Student: What stands out at this site on the DinB-like domain-containing protein from Dyadobacter?

Tutor: A loop phenylalanine, flanked by acidic residues, which several side chains of our 65-residue minibinder gather around. All structures and outcomes here are computed predictions, and none comes from an experiment.

Student: The target sequence is: MDRTQLLDALDQTERDFSTLLAAFQPAQVNVVPFEGSWTAGQVAEHILMAESGIPETLLGSTTETQRPVGQYVPVIESIFLDFSAKYEAPEFIIPSDGPHNQQELLEAFTAERAEIRRIAAEEDLSLTCTDFEFPQIALLTRWEWLQFVLCHSIRHTRQLRNIFEKVTAQEEAL

The starting binder is: QRRAENYRSFYIAFGDDVVVFLIREDGGERRRVSLLLSAESARELLAAFAADDDAVDAFVEREQQ

Structure prediction before any mutation:
């Protein structure tokens, strides 16, 4: 994958998540689809919280990389793209202010992705970001952090699609 | 009505756990920590955020021990 392919993937993952979230009716965004699941709004809030720290992490302190720039991409992929693994604990809700507004989530996500995309287009992606170590992995390069953004949103888009199918099936049965 | 106003965070769901990245800004200095938390420990962190900066500091110190 090169920079152009990375930018295209950022655009595609943004469209995939946004289009899917927009397909929910506003009230459906806050429906629990089955016992122990997040709502669509909670999935979107989680992606926003996870991606909200990425611009600062990418633009923070850096150093010259002393290893292959993409060395940990396969590890990141194995963590987030293994769909046979159990998903996160259902009762754990990370900072949620209650009912979610679909339009606010869509606007915030699009704005966040525009900033991430600008950084991905303009910065030296070979540098190692030193502000945060990713637990159980390493200090990541800008390239690897951006690969995390791709993989993380792919996983949660799949989660969101499952929620959409469950919520839609519930309404048809009623 | 106090909150941990000098802390920022972002987090990642990580299986049954949470990866949390914390930033504390204190008089122009930034301190950063990465934590891998159980669901229960993450709820304690949320409660500490609702309290004050000292509560979050105490939580971080316990988790790093």
């Amino acid at each position: 994958m090169d920079r152009t392919q990375l930018l295209d993937a950022l655009d595609q993952t943004e469209r995939d998540f946004s289009t899917l979230l927009a397909a929910f009716q506003p009230a459906q965004v806050n429906v629990v689809p089955f016992e122990g699941s997040w709502t669509a709004g909670q999935v979107a809030e989680h992606i926003l919280m996870a991606e909200s720290g990425i611009p600062e992490t990418l633009l923070g302190s850096t150093t010259e990389t002393q290893r292959p720039v993409g060395q940990y991409v396969p590890v990141i992929e194995s963590i987030f793209l293994d769909f046979s693994a159990k998903y996160e604990a259902p009762e754990f809700i990370i900072p949620s202010d209650g009912p979610h507004n679909q339009q606010e989530l869509l606007e915030a996500f699009t704005a966040e992705r525009a900033e991430i995309r600008r950084i991905a287009a303009e910065e030296d992606l070979s540098l190692t970001c030193t502000d945060f170590e990713f637990p159980q992995i390493a200090l990541l390069t800008r390239w690897e952090w951006l690969q995390f953004v791709l993989c993380h949103s792919i996983r949660h888009t799949r989660q969101l699609r499952n929620i959409f199918e469950k919520v839609t099936a519930q309404e048809e049965a009623l | 009505q106090r909150r941990a106003e000098n802390y920022r965070s972002f987090y990642i769901a990580f299986g049954d756990d949470v990866v949390v990245f914390l930033i504390r800004e204190d008089g122009g200095e930034r301190r950063r920590v990465s934590l891998l938390l159980s669901a229960e420990s993450a709820r304690e962190l949320l409660a500490a955020f609702a309290a004050d900066d000292d509560a979050v500091d105490a939580f971080v110190e316990r988790e790093q021990q």

Tutor: That phenylalanine is the target's Phe132. The binder lays three strands across it and the neighbouring helices, while its first helix meets the target's Phe92. Each round makes swaps in the reference, the best design so far.

Student: With asparagine in place of Asp17 and threonine in place of Val33, does the binder hold on as well as before?

Tutor: Yes, and it is predicted to do better, so this becomes the reference. On strand two, Asn17 sheds a charge and brushes the target's Pro90. On strand three, Thr33 grazes target Phe132 as valine did. Such faint contacts don't explain the gain.

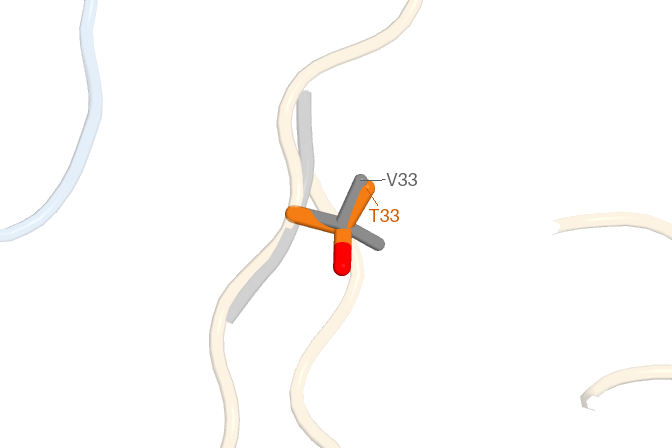
Threonine in place of Val33, with no target residue near enough to draw; close-ups show old side chains gray, new ones orange and target residues blue. Only one of the repeated predictions is pictured each time, with dashes for its possible hydrogen bonds; a bond that most other predictions lack is treated as absent in the text.

Student: Would isoleucine in place of Phe14 bind more weakly or more strongly?

Tutor: More strongly, the prediction says, and we keep it. This first-strand position retains the target's Ile79 and Phe134 and adds Phe80, though binder Tyr11 loses target His46. A compact, branched side chain may fit this hydrophobic patch better than a flat ring.

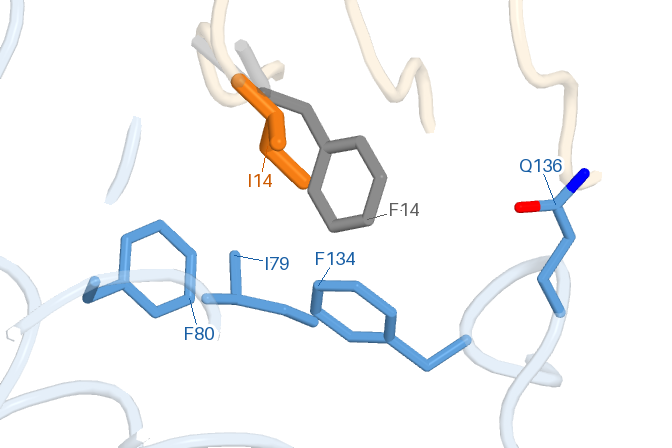
Isoleucine in place of Phe14, near target Ile79, Phe80 and Phe134.

Student: Is binding preserved with glutamine in place of Leu22 and glutamate in place of Ala39?

Tutor: No, predicted binding falls sharply, with no reliable placement of the binder. Leu22 on strand two only grazed target Phe132, and Ala39 on the first helix grazed target Phe92. Polar groups might disturb the fold or sit poorly by those rings.

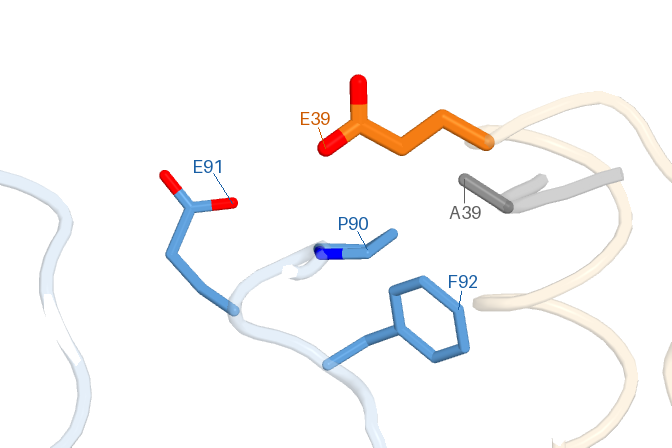
Glutamate in place of Ala39, overlaid on the earlier pose by target Pro90, Glu91 and Phe92.

Student: Do tyrosines in place of Arg8 and Phe10, valine in place of Arg32 and alanine in place of Arg43 loosen the hold?

Tutor: Yes, greatly in the model, which settles on no trustworthy arrangement. Arg8 and Arg32 formed salt bridges to the target's Glu56 and Asp131, Phe10 lay against its Gly53 and Phe132, and Arg43 against its Phe92. Losing the charge pairs plausibly hurts, but no swap is isolated.

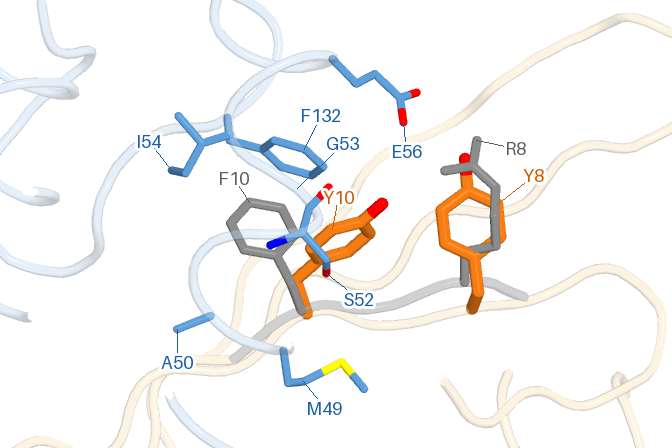
Tyrosines in place of Arg8 and Phe10, overlaid on the earlier pose near target Gly53, Glu56 and Phe132.

Student: Does it hold as well with serine in place of Ala13, histidine in place of Phe21, arginine in place of Leu36 and glycine in place of Ala39?

Tutor: No, the predicted hold is far poorer and the pose uncertain. Phe21, on strand two, nestled among the target's Phe132, Phe134, Pro135 and Trp145, and Leu36 met its Gln136. The alanines made only light contact. Polar histidine in that greasy cluster is one suspect.

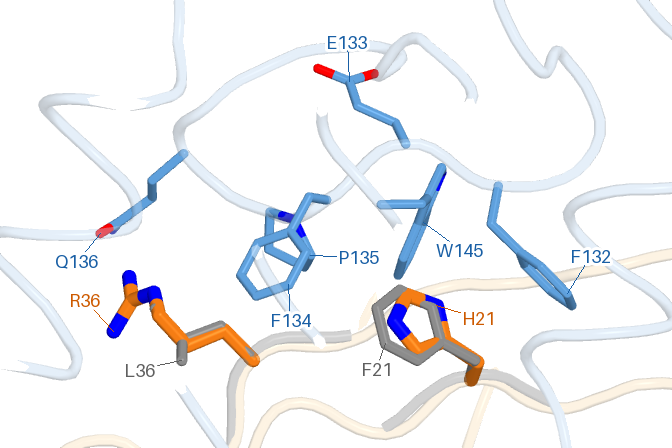
Histidine in place of Phe21 and arginine in place of Leu36, overlaid on the earlier pose near target Phe132, Pro135, Gln136 and Trp145.

Student: Weaker or stronger with alanine in place of Phe10 and lysine in place of Arg32?

Tutor: Much weaker, most likely, with no dependable pose computed. Alanine lacks the ring that covered target Gly53 and Phe132. Lysine keeps the charge, but not the flat guanidinium that may suit target Asp131 and Phe132. Either could matter.

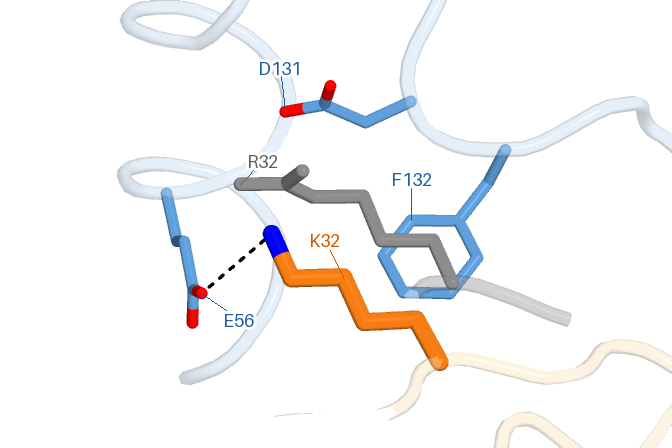
Lysine in place of Arg32, near target Glu56, Asp131 and Phe132.

Student: Is binding preserved with isoleucine in place of Ala13, tryptophan in place of Arg43, asparagine in place of Leu46 and alanine in place of Glu61?

Tutor: Preserved and improved, by prediction, so all four carry forward. On strand one, Ile13 rests against the target's Trp38 and His46, where alanine hardly reached the surface. Trp43 keeps contact with target Phe92, Asn46 eases off it, and Ala61 stays clear of the interface. Binder Phe10 gains target Met49, and Tyr11 regains His46. Better filling may help, though the credit belongs to the set.

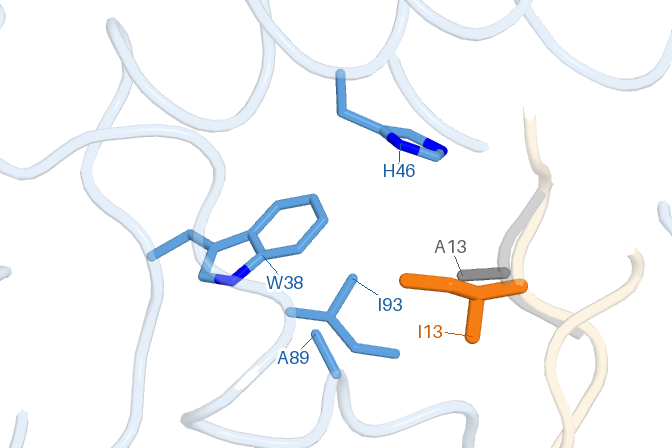
Isoleucine in place of Ala13, near target Trp38 and His46.

Student: Do valines in place of Leu22 and Ala42 reduce the hold?

Tutor: Yes, the modelled hold drops steeply, leaving the binder's position unresolved. Leu22 only skimmed target Phe132, but Ala42 sat against target Phe92. Branched valine may crowd that spot or strain the helix, though the other swap could be responsible.

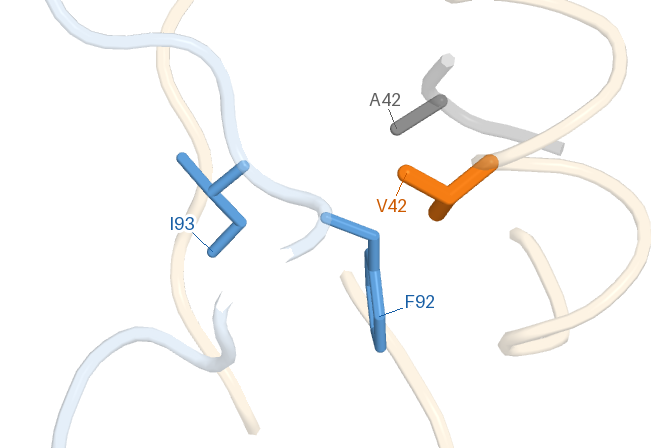
Valine in place of Ala42, beside target Phe92 and Ile93.

Student: Does it hold as well with leucine in place of Ile14, tryptophan in place of Ile23, alanine in place of Ser34 and threonine in place of Leu36?

Tutor: No, far less well, as computed. Leu14 keeps only target Phe80, Ala34 cannot make serine's hydrogen bond to the target's Glu133 backbone, and Thr36 withdraws from Pro135 and Gln136. Trp23 gains a hydrogen bond to target Glu56, but binder Arg30 loses its salt bridge there, and Phe10 loses Met49 and Phe132. The losses apparently outweigh the new bond.

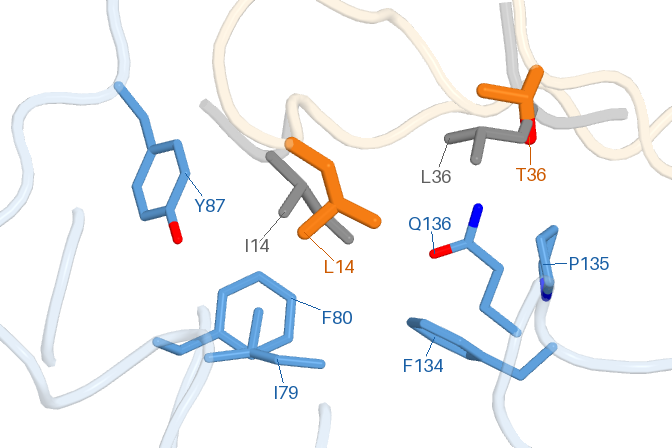
Leucine in place of Ile14 and threonine in place of Leu36, near target Phe80, Pro135 and Gln136.

Student: Would glutamate in place of Arg8 be weaker or stronger?

Tutor: Weaker, the model suggests. This first-strand position trades a salt bridge with target Glu56 for two negative charges side by side, which probably repel. Binder Phe10 also slips off target Met49.

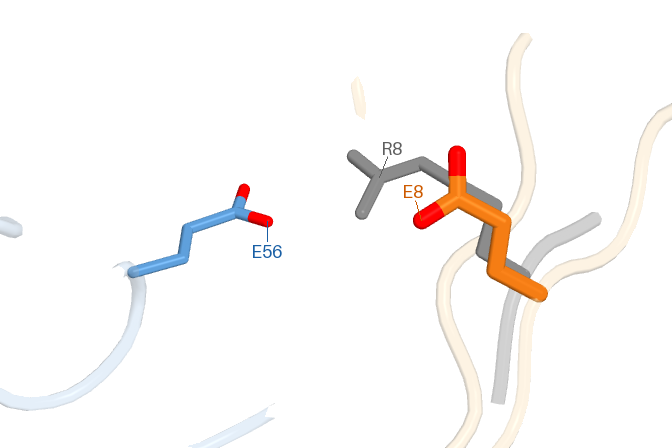
Glutamate in place of Arg8, beside target Glu56.

Student: Is binding preserved with glycine in place of Phe21, phenylalanine in place of Ile23, lysine in place of Arg30 and valine in place of Ala42?

Tutor: No, it's predicted to be greatly reduced. Gly21 vacates the target's aromatic cluster, Lys30 misses the bridge to Glu56, and Val42 leaves Phe92. Phe23 adds contact with target Gly53 and Glu56, evidently too little to compensate.

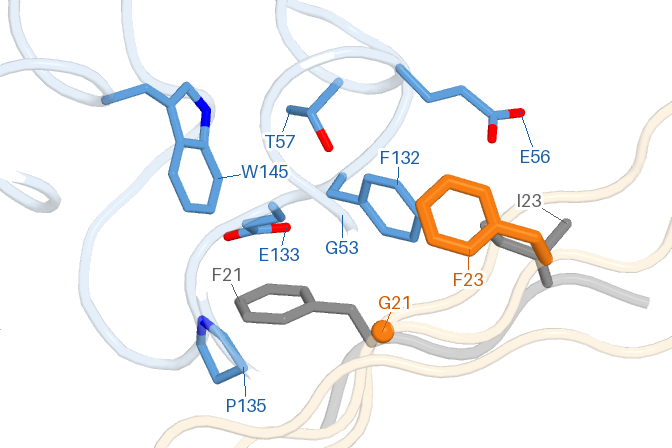
Glycine in place of Phe21 and phenylalanine in place of Ile23, near target Glu56, Phe132 and Trp145.

Student: Does proline in place of Ala39 loosen the hold?

Tutor: No, the computed hold is about the same, and the reference stays. Contact with target Phe92 lightens, while binder Val18 picks up target Pro90. Proline is often tolerated near the start of a helix, which may apply here.

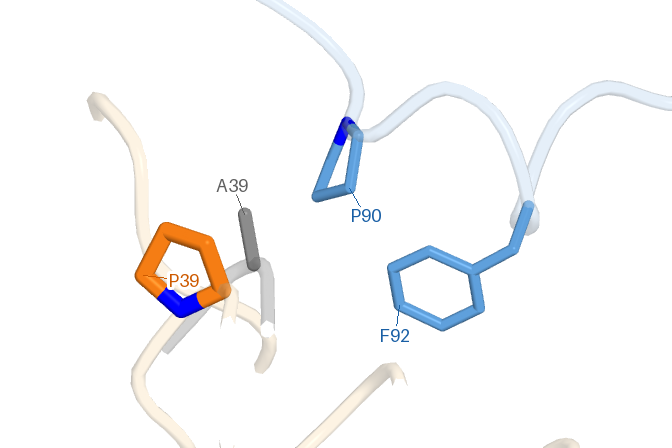
Proline in place of Ala39, near target Pro90 and Phe92.

Student: Does it hold as well with methionine in place of Tyr11, phenylalanine in place of Ile14, alanine in place of Leu22 and phenylalanine in place of Thr33?

Tutor: No, the prediction is much worse. Tyr11 spanned the target's His46, Met49 and Ile93, whereas methionine just skims His46 and Ala50. Phe14 gives up target Phe80, reversing an earlier gain. Positions 22 and 33 still graze target Phe132, but binder Phe10 loses it and Met49. A loosened first strand is a reasonable guess.

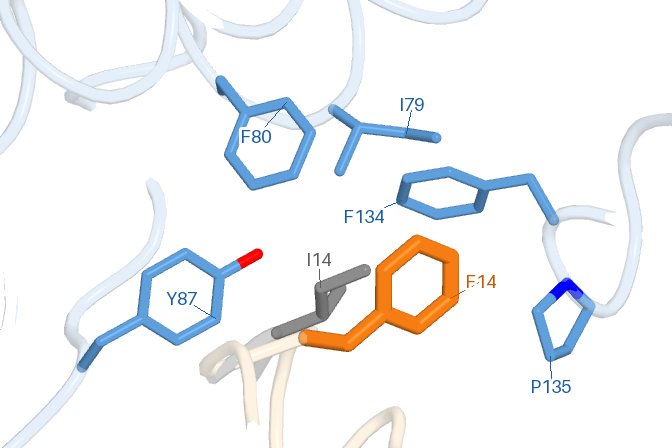
Phenylalanine in place of Ile14, near target Ile79, Phe80 and Phe134.

Student: Weaker or stronger with leucine in place of Phe10?

Tutor: Far weaker, most likely. The ring covered the target's Met49, Gly53 and Phe132, while leucine reaches only Ala50. Binder Tyr11 loses target His46, and Arg32 its bridge to Glu56. Glycine leaves a shallow spot on a helix, and phenylalanine seems to have the shape to fill it.

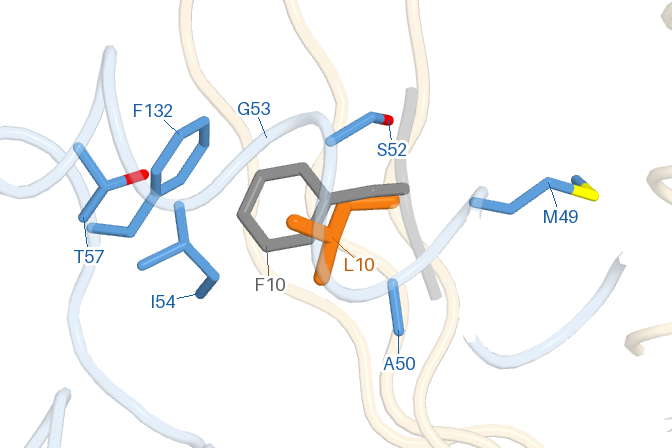
Leucine in place of Phe10, near target Met49, Ala50, Gly53 and Phe132.

Student: Is binding preserved with phenylalanine in place of Leu35?

Tutor: Yes, essentially, in the prediction, so the reference is unchanged. Either side chain on strand three only brushes target Pro135, so extra bulk seems to add little. Binder Ala42 and Trp43 lose target Phe92 without evident cost.

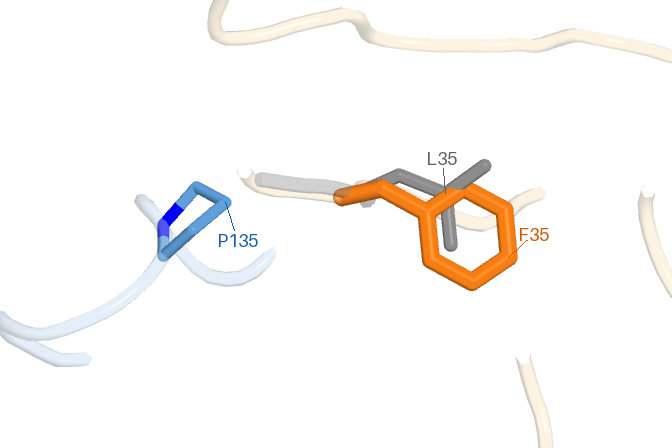
Phenylalanine in place of Leu35, near target Pro135.

Student: Does serine in place of Ile13 reduce the hold?

Tutor: Yes, the expected hold is weaker. Small, polar serine merely grazes the target's Trp38 and His46, which isoleucine leaned against. Binder Tyr11 gains target Ile94, but Phe10 loses Met49. This supports hydrophobic bulk at position 13.

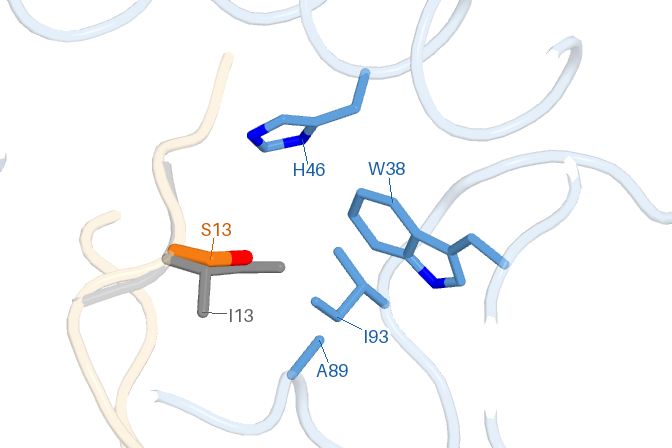
Serine in place of Ile13, near target Trp38 and His46.

Student: Which design comes out best?

Tutor: The reference from round seven, predicted to bind far better than the start, with a confidently modelled interface. It carries Ile13, Ile14, Asn17, Thr33, Trp43, Asn46 and Ala61.

Its sequence is: QRRAENYRSFYIIIGDNVVVFLIREDGGERRRTSLLLSAESAWELNAAFAADDDAVDAFVAREQQ

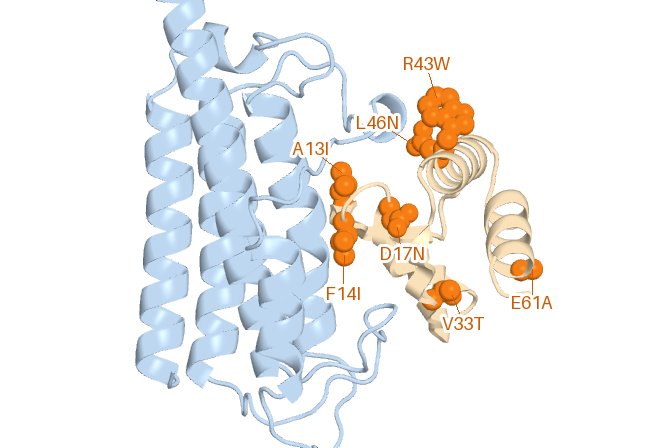
The final complex, with the target pale blue, the binder pale orange and side chains changed from the start as orange spheres.

Student: So what does this target want from a binder?

Tutor: The predictions favor a hydrophobic first strand: phenylalanine at 10 over the target's Gly53 and Phe132, isoleucine at 13 against Trp38 and His46, and isoleucine at 14 against Ile79, Phe80 and Phe134. They also favor arginine at 8, facing target Glu56.

Less certainly, since these changed only in groups, they favor keeping the binder's Tyr11, Phe21 in the aromatic cluster, Ser34 for its hydrogen bond, small Ala42, and Arg30 and Arg32 by the target's acidic residues. Binder positions 35 and 39 allow some variation. The clearest things to avoid are a negative charge beside target Glu56, losing the ring at 10, and a small polar side chain at 13.